# A nanobody against a Corynebacterium amidase

A tryptophan, with its broad aromatic face, stands in a loop at this site on N-acetylmuramoyl-L-alanine amidase from Corynebacterium. Our binder is a 123-residue nanobody. All structures and binding effects here are computed estimates, and none has been tested experimentally.

Target: MPNAYKTTHTLLTANDDGIAGTRRLLAVHTFEGQDLDAVAMARYQQSLDAAGSYHLVIDRDGASARENDDEYIPWAAMYTGNRAAFHFSLAGRAAMTRDEWLARPAQLETLAQVLAAYSKAYGIPLIRRDAADLARGAWGVCGHADISGAWHESDHTDPGPGFPFDVVIDRAKAILAEALDPNRCTPN

Starting binder: QVQLQESGGGLVQAGGSLRLTCALSERIDNLNIVGWFRQPPGKEREFVASLKVRDDRTHYTDSVKGRFTISRDNAENTLYLQMNSLKTEDTAVYYCAALRRPPGGYGGGYSYWGQGTQVTVSS

This is the structural model for those sequences.
Amino acid sequence: MPNAYKTTHTLLTANDDGIAGTRRLLAVHTFEGQDLDAVAMARYQQSLDAAGSYHLVIDRDGASARENDDEYIPWAAMYTGNRAAFHFSLAGRAAMTRDEWLARPAQLETLAQVLAAYSKAYGIPLIRRDAADLARGAWGVCGHADISGAWHESDHTDPGPGFPFDVVIDRAKAILAEALDPNRCTPN
Amino acid sequence: QVQLQESGGGLVQAGGSLRLTCALSERIDNLNIVGWFRQPPGKEREFVASLKVRDDRTHYTDSVKGRFTISRDNAENTLYLQMNSLKTEDTAVYYCAALRRPPGGYGGGYSYWGQGTQVTVSS
């Protein structure tokens, strides 16, 4: 199956665990550290010392880079999480407040487009899931913190309590609805 | 504890070729990724090429695509970098590197680095 989303850049890494099976989740991460652009994030993940990778990274200006093709298992969330989800990482930090995230509308719009594209391509519902939901086998959208809480292979907290999942998911649903019915008028 | 030793560096004229060799102290099949990095004068170390051991997938930085080829010889526990059409900007210390993941893919991995070999491309 072709990749679900066309990114601004492609910088593939060797940091993967091979061909994935069925993915049930769309997982949101933060990259932490300095606020890098998409190329810089992906270049870092080509390093063996990074010991990590995602499918896509998205910077504060909404540019994106592909690090792994969709069919591969990235090194994003330990054994179980890596295999359960598509993984997207945002320039930013788990400590950022809701207002700080909302001040990045281009980044949030790109993430919403990504979520909609993967939902359409892979049949993953645009529903926010917590750790208990994940442990029960639910399909949907989660953070790295939910993966940690579900399977206890790590203790990550990203994207943090300030991340506006509600805003991004609502926008992704609107994008998906428009893609399925291009003649439909959407209320403002 | 994987030990890596590079050889084959030297002085070469632009347009020339060199083949770098990396001897590994462990079977390549026990590793996950092997690769080459370089540090140009006054710059940070940068990615050049990698080889995914399980399926031989290769990745190259854009500036070397079509000119450099990474390969391996399992019987000799040796990694190679064939460098053709060399340019002055390829001047750097070249490092062989390897990564081993814990079994089952839990956690990160352990990276191992050689001491480096100097490649100098003169115009």

Numbering runs sequentially along each chain, without an antibody scheme. The tryptophan is target Trp75, which shares binder Ile33 and Leu99 with nearby target Leu48. Binder Lys52 and Arg57 form salt bridges with target Asp16, while binder Arg45, Ser111 and Trp113 engage target Asp49.

Each trial changes the reference, meaning the best binder so far. Its changes are dropped unless it becomes the new reference.

## CDR3 and the Tyr79 edge

Problem 1. Does Tyr106Phe/Ser111Glu weaken the predicted interaction?

Solution. Yes, greatly, and no reliable pose emerges. In the reference, binder Tyr106 rests against target Tyr79 and Glu153, and binder Ser111 hydrogen-bonds to target Asp49. Phenylalanine removes a hydroxyl, while glutamate may bring a repelling charge beside Asp49.

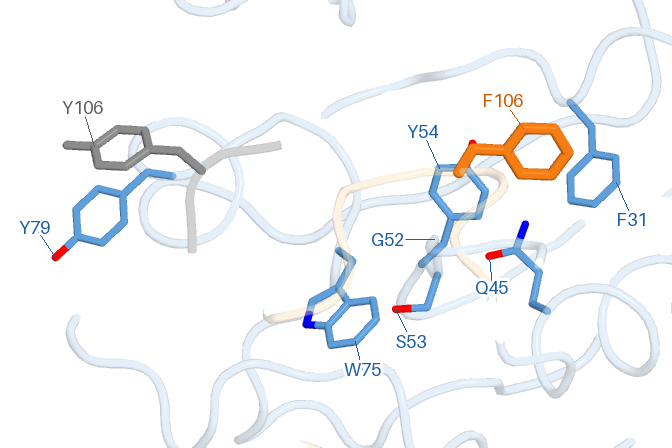
Tyr106Phe overlaid on the reference pose near target Trp75 and Tyr79, with the old side chain gray, the new one orange and target residues blue. The close-ups each come from a single predicted structure, whose polar contacts are dashed; only those that persist from model to model count as bonds in the text.

Problem 2. Does Gly104Asn/Tyr106Leu improve, impair or maintain modeled binding?

Solution. It likely impairs it severely, leaving the pose uncertain. Binder Gly104 only grazes target Tyr79 and Arg83. Asparagine may restrict the loop there, or leucine may replace the tyrosine's packing poorly.

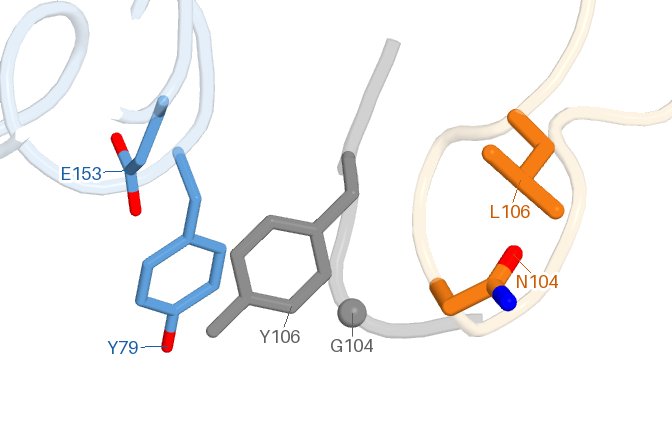
Gly104Asn/Tyr106Leu overlaid on the reference pose, with target Tyr79 and Glu153.

Problem 3. What happens to predicted binding with Ile33Leu/Arg101Tyr/Tyr106Phe?

Solution. It deteriorates sharply, without a dependable pose. Tyrosine cannot reproduce binder Arg101's salt bridge to target Asp17, and leucine reshapes the CDR1 side chain lying against target Ala14, Leu48 and Trp75. Neither effect is separable from the change at 106.

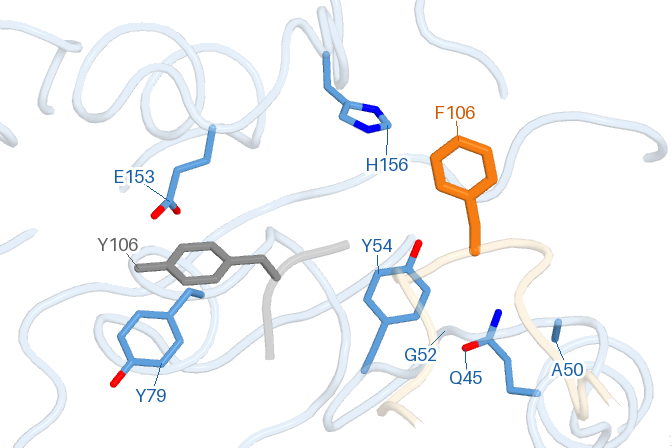
Tyr106Phe overlaid on the reference pose, with target Tyr79, Glu153 and His156.

## CDR2 and the Leu12–Asp16 loop

Problem 4. By your best estimate, does Ser50Ala/His59Leu/Tyr106Gly strengthen, weaken or preserve binding?

Solution. It strengthens binding greatly, by this estimate, and becomes the reference. Binder Leu59 gives up histidine's hydrogen bond to the target Thr13 backbone but still lies along Leu12, Thr13 and Ala14, a largely nonpolar stretch that plausibly suits it. Binder Ala50, like the serine, only brushes target Ala14. Binder Gly106 leaves target Tyr79 and Glu153 and just reaches Met78, so the tyrosine's packing appears dispensable. No single change can claim the gain.

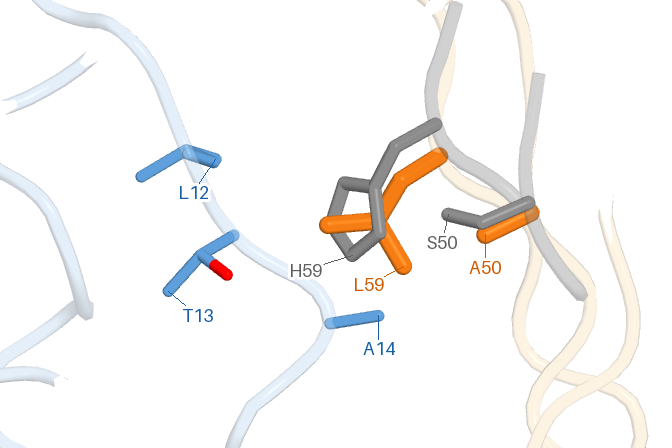
Ser50Ala/His59Leu beside target Leu12, Thr13 and Ala14.

Problem 5. What outcome would you anticipate from Ala50Tyr/Leu59Tyr/Ala97Asp?

Solution. A steep predicted decline, with no trustworthy pose. The tyrosines may crowd the target loop around Ala14, and binder Asp97 puts a charge where alanine grazes nonpolar target Leu48.

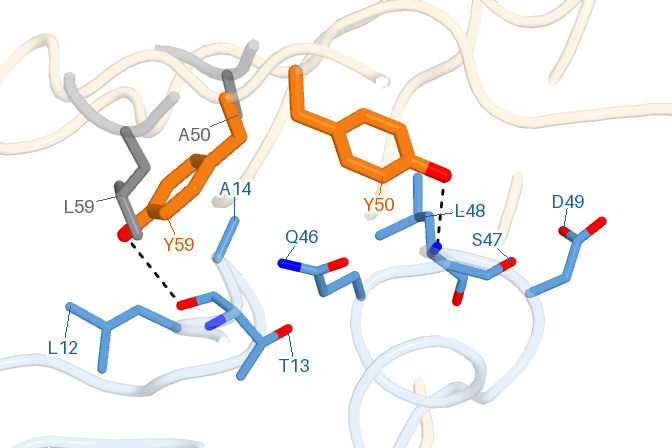
Ala50Tyr/Leu59Tyr with target Leu12 to Ala14 and Gln46 to Asp49.

Problem 6. Does Leu59Ala/Gly107Gln weaken modeled binding?

Solution. Yes, heavily, and the placement becomes unreliable. Alanine is probably too short to cover target Leu12 to Ala14 as leucine does. Glutamine also adds length in CDR3, where glycine skims target Met78.

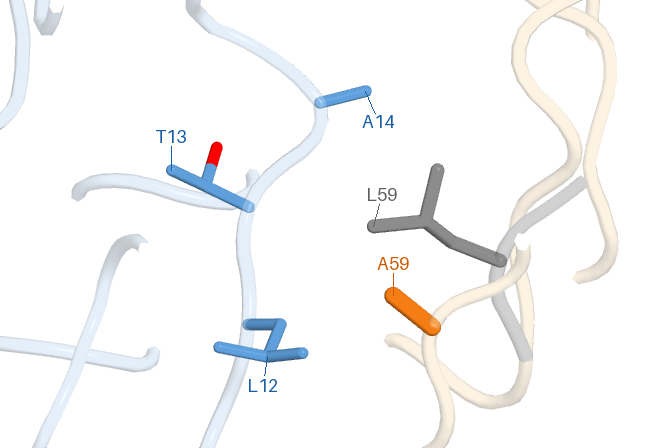
Leu59Ala beside target Leu12, Thr13 and Ala14.

Problem 7. Estimate whether Ile33Asp/Arg57Tyr improves, impairs or maintains binding.

Solution. It likely impairs it badly, and no convincing pose remains. Aspartate would bring charge against nonpolar target Leu48 and Trp75. Binder Arg57 lies against target Tyr72 and pairs with Asp16, a salt bridge that tyrosine cannot supply.

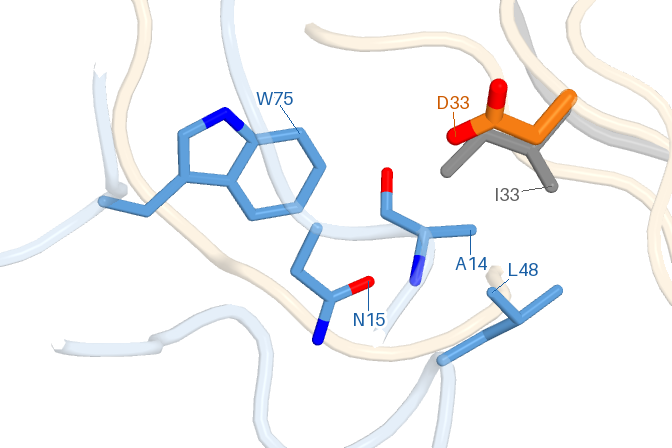
Ile33Asp overlaid on the reference pose, with target Ala14, Leu48 and Trp75.

Problem 8. What happens to computed binding with Lys52Arg/Ser111Asp?

Solution. It falls far, with the pose unresolved. Binder Lys52 pairs with target Asp16 and hydrogen-bonds to the backbone of Ala14 and Asp16. Arginine keeps the charge but may fit differently. Binder Asp111 would face target Asp49 with a like charge.

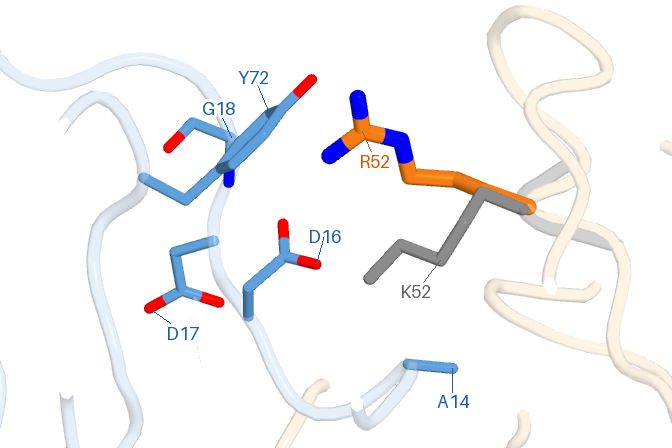
Lys52Arg overlaid on the reference pose, with target Ala14, Asp16 and Asp17.

Problem 9. Would you expect Arg54Asp/Gly106Ile to strengthen, weaken or preserve binding?

Solution. It strengthens binding in the model, and both changes enter the reference. Binder position 54 has no stable contact before or after, and binder Ile106 gives up glycine's light touch on target Met78. The contacts do not explain this gain.

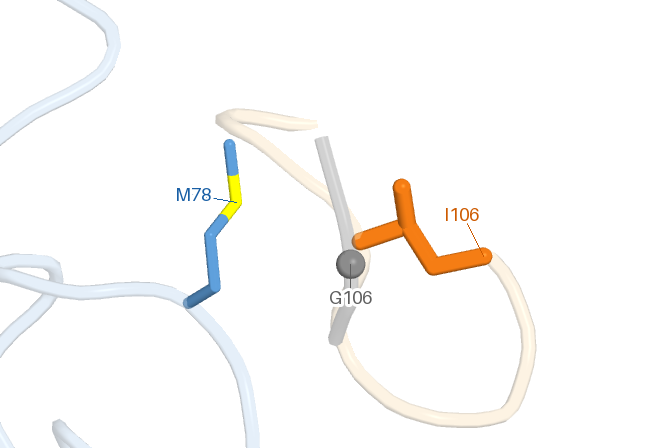
Gly106Ile with target Met78.

## The surface around Trp75

Problem 10. If you tried Leu99Ile/Gly108Tyr, what would you anticipate?

Solution. A predicted decline. Binder Ile99 still meets target Leu48 and Trp75. Binder Tyr108 packs against target Ala51 and Trp75, which glycine only grazes, and hydrogen-bonds to Asn82 and the Met78 backbone. The added contacts do not account for a loss, which might reflect loop strain or isoleucine's different branching.

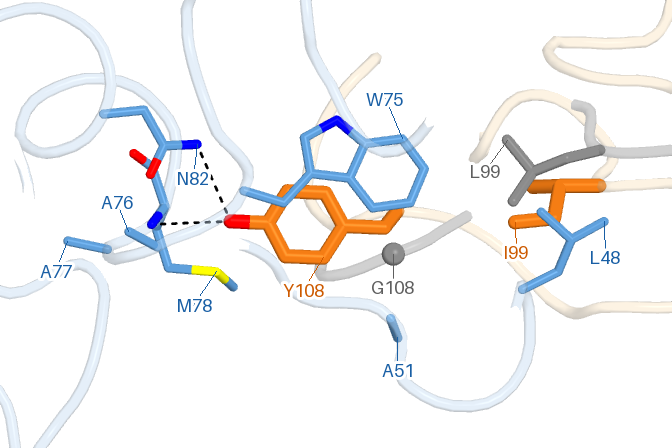
Leu99Ile/Gly108Tyr with target Leu48, Ala51, Trp75, Met78 and Asn82.

Problem 11. Does Arg100Thr/Gly107Asn weaken the predicted interaction?

Solution. No, it tightens, and this becomes the reference. Where glycine skims target Met78, binder Asn107 lies against Trp75 and hydrogen-bonds to Asn82 and the Ala77 backbone. A short amide seems well matched to this polar rim, although Thr100, which like the arginine has no lasting contact, may contribute. The gain comes despite binder Arg101 losing target Asp17 and Trp75.

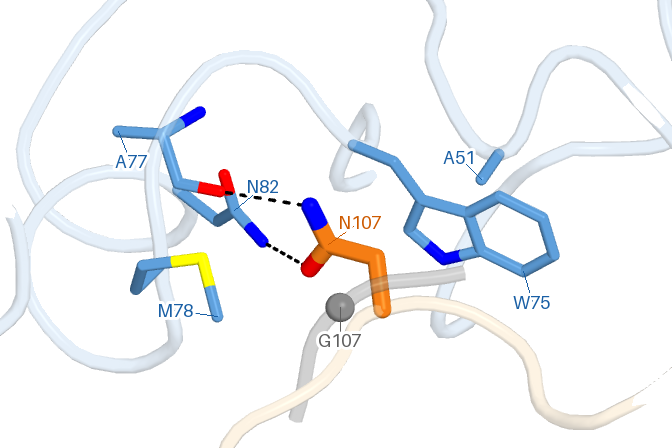
Gly107Asn with target Trp75, Ala77, Met78 and Asn82.

Problem 12. Does Ile33Leu/Leu99Ile improve, impair or maintain predicted binding?

Solution. It likely impairs it severely. Binder Leu33 keeps target Ala14 and Leu48 but loses Trp75, while binder Ile99 retains its partners. Elsewhere, binder Phe37 loses target Ser47, binder Ser111 loses target Leu48, and binder Asn107 loses its backbone bond. Since the swaps preserve size, shape probably matters here.

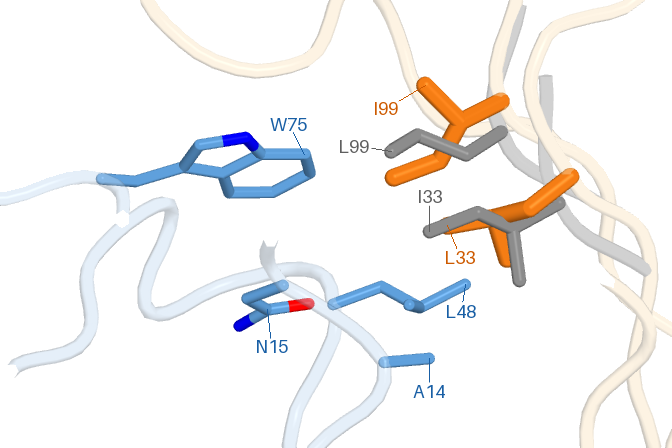
Ile33Leu/Leu99Ile with target Ala14, Leu48 and Trp75.

Problem 13. What happens to modeled binding with Arg57Asp/Leu99Val/Asn107Ser?

Solution. It deteriorates greatly, and the pose is in doubt. Binder Asp57 reverses the charge facing target Asp16. Valine and serine are shorter than the residues they replace, and may fall short of target Trp75 and Asn82 respectively.

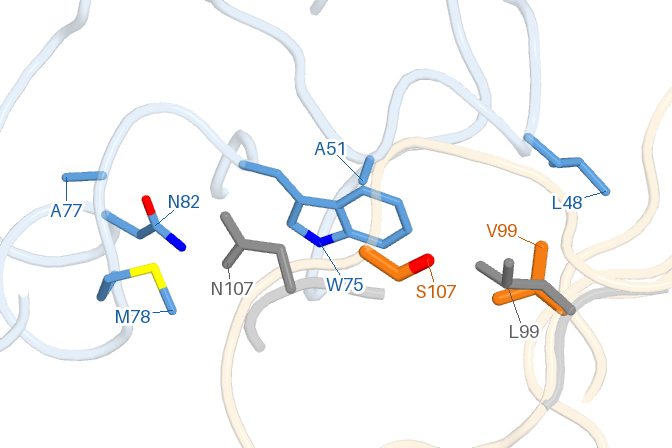
Leu99Val/Asn107Ser overlaid on the reference pose, with target Leu48, Trp75 and Asn82.

## From Ala14 across to Asp49

Problem 14. By your estimate, does Lys52Arg/Ala97Gln/Ser111Asn strengthen, weaken or preserve binding?

Solution. It weakens binding greatly, by this estimate. Binder Arg52 keeps the salt bridge and backbone bonds but packs against target Asp16 instead of Ala14. Binder Asn111 still bonds to target Asp49, but binder Trp113 no longer does. Binder Gln97 now presses on target Leu48 while positions 99 and 111 lose it, suggesting that added bulk displaces useful neighbors.

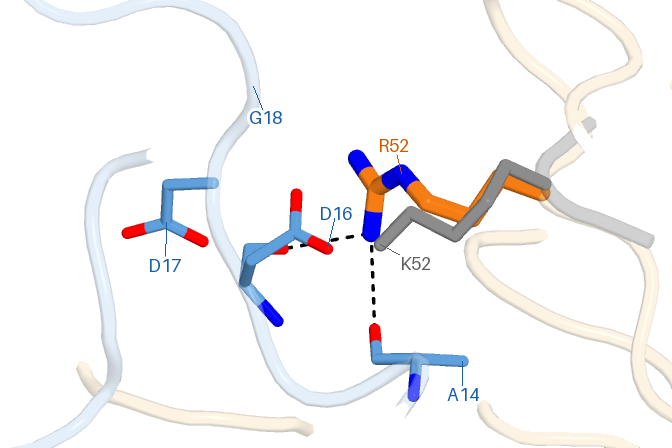
Lys52Arg with target Ala14, Asp16 and Asp17.

Problem 15. What would you anticipate from Ile33Leu/Leu59His?

Solution. A large predicted decline. Binder His59 regains its bond to the target Thr13 backbone but leaves Leu12. Binder Leu33 again misses target Trp75, and binder Lys52 loses its salt bridge to target Asp16. The restored hydrogen bond apparently cannot offset these losses.

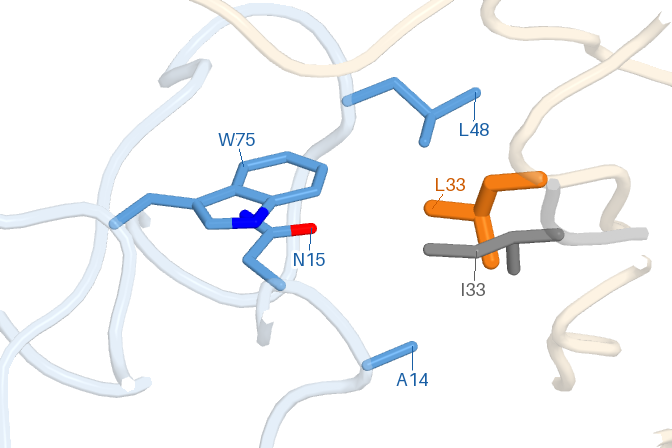
Ile33Leu with target Ala14, Leu48 and Trp75.

Problem 16. Does Ile33Leu/Leu59Tyr/Ser111Tyr weaken computed binding?

Solution. Yes, drastically, with no credible pose. Besides the reshaping at binder position 33, large rings replace the leucine along target Leu12 to Ala14 and the serine beside target Asp49. Crowding is plausible at either place.

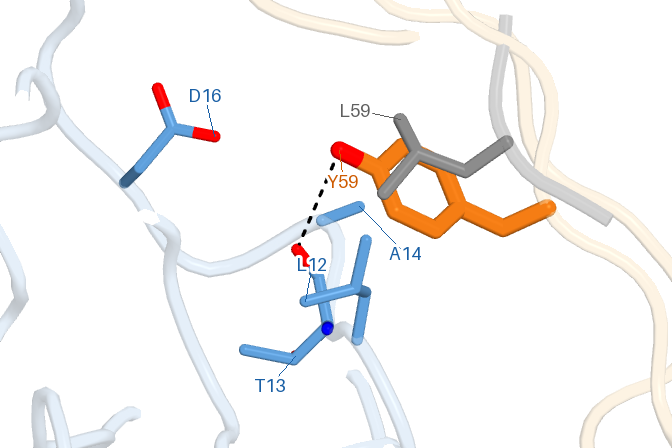
Leu59Tyr with target Leu12, Thr13, Ala14 and Asp16.

Problem 17. Estimate whether Asn107Phe/Ser111Gly improves, impairs or maintains binding.

Solution. It likely impairs it greatly. Binder Phe107 settles against target Met78, giving up Trp75 and the hydrogen bonds to Ala77 and Asn82. Binder Gly111 holds neither target Leu48 nor Asp49. Both changes remove polar anchors, which probably explains the drop.

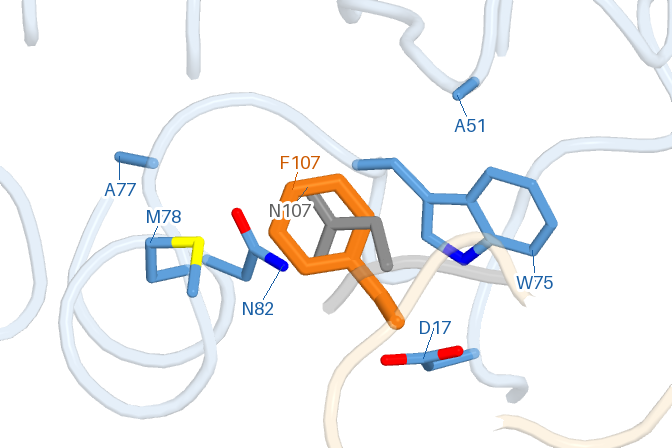
Asn107Phe with target Trp75, Ala77, Met78 and Asn82.

Problem 18. What happens to predicted binding with Ile33Leu/Leu59Gln?

Solution. It deteriorates steeply, without a reliable pose. Glutamine would put a polar amide where binder Leu59 covers target Leu12 to Ala14. However, Ile33Leu accompanies a large loss wherever it appears, so glutamine's share is unknown.

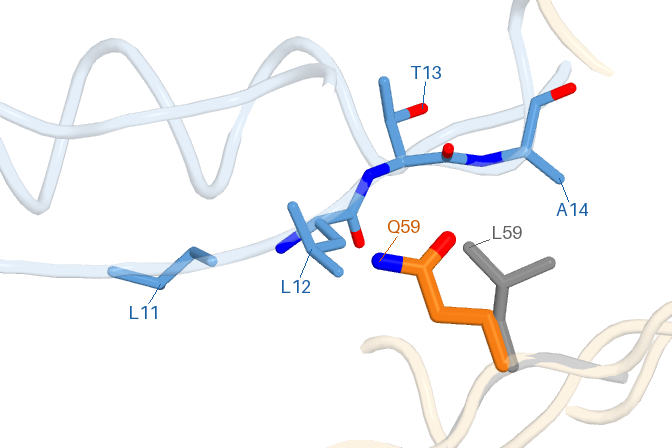
Leu59Gln overlaid on the reference pose, with target Leu12, Thr13 and Ala14.

## The whole interface

The best design comes from trial 11 and carries Ser50Ala/Arg54Asp/His59Leu/Arg100Thr/Tyr106Ile/Gly107Asn. It has a confidently modeled interface and is predicted to bind far better than the start.

Final binder: QVQLQESGGGLVQAGGSLRLTCALSERIDNLNIVGWFRQPPGKEREFVAALKVDDDRTLYTDSVKGRFTISRDNAENTLYLQMNSLKTEDTAVYYCAALTRPPGGINGGYSYWGQGTQVTVSS

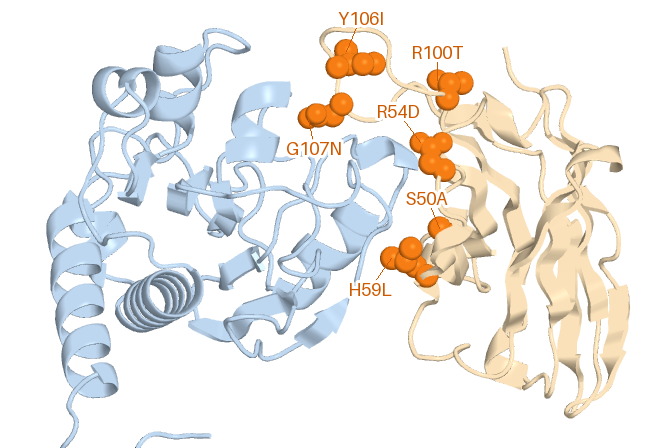
The final complex, with the target pale blue, the binder pale orange and side chains that differ from the start as orange spheres.

Every trial combines changes, so preferences at single positions are inferences. The predictions favor a closely fitted nonpolar center, with binder Ile33 and Leu99 against target Leu48 and Trp75, and binder Leu59 along target Leu12 to Ala14. Binder framework residues Phe37 and Phe47, never varied, cover target Gln46 to Leu48.

Around that center they favor positive binder Lys52 and Arg57 at target Asp16, and the short amide of binder Asn107 at target Ala77 and Asn82. At target Asp49 they favor a small hydroxyl, binder Ser111, alongside binder Arg45 and Trp113. Binder position 106 needs no steady contact.

They disfavor acidic side chains facing target Asp16 or Asp49, charge beside Leu48, and extra bulk at binder positions 50, 97 and 111. Even swaps among similar residues at 33, 52 and 99 appear only in designs with weaker predicted binding.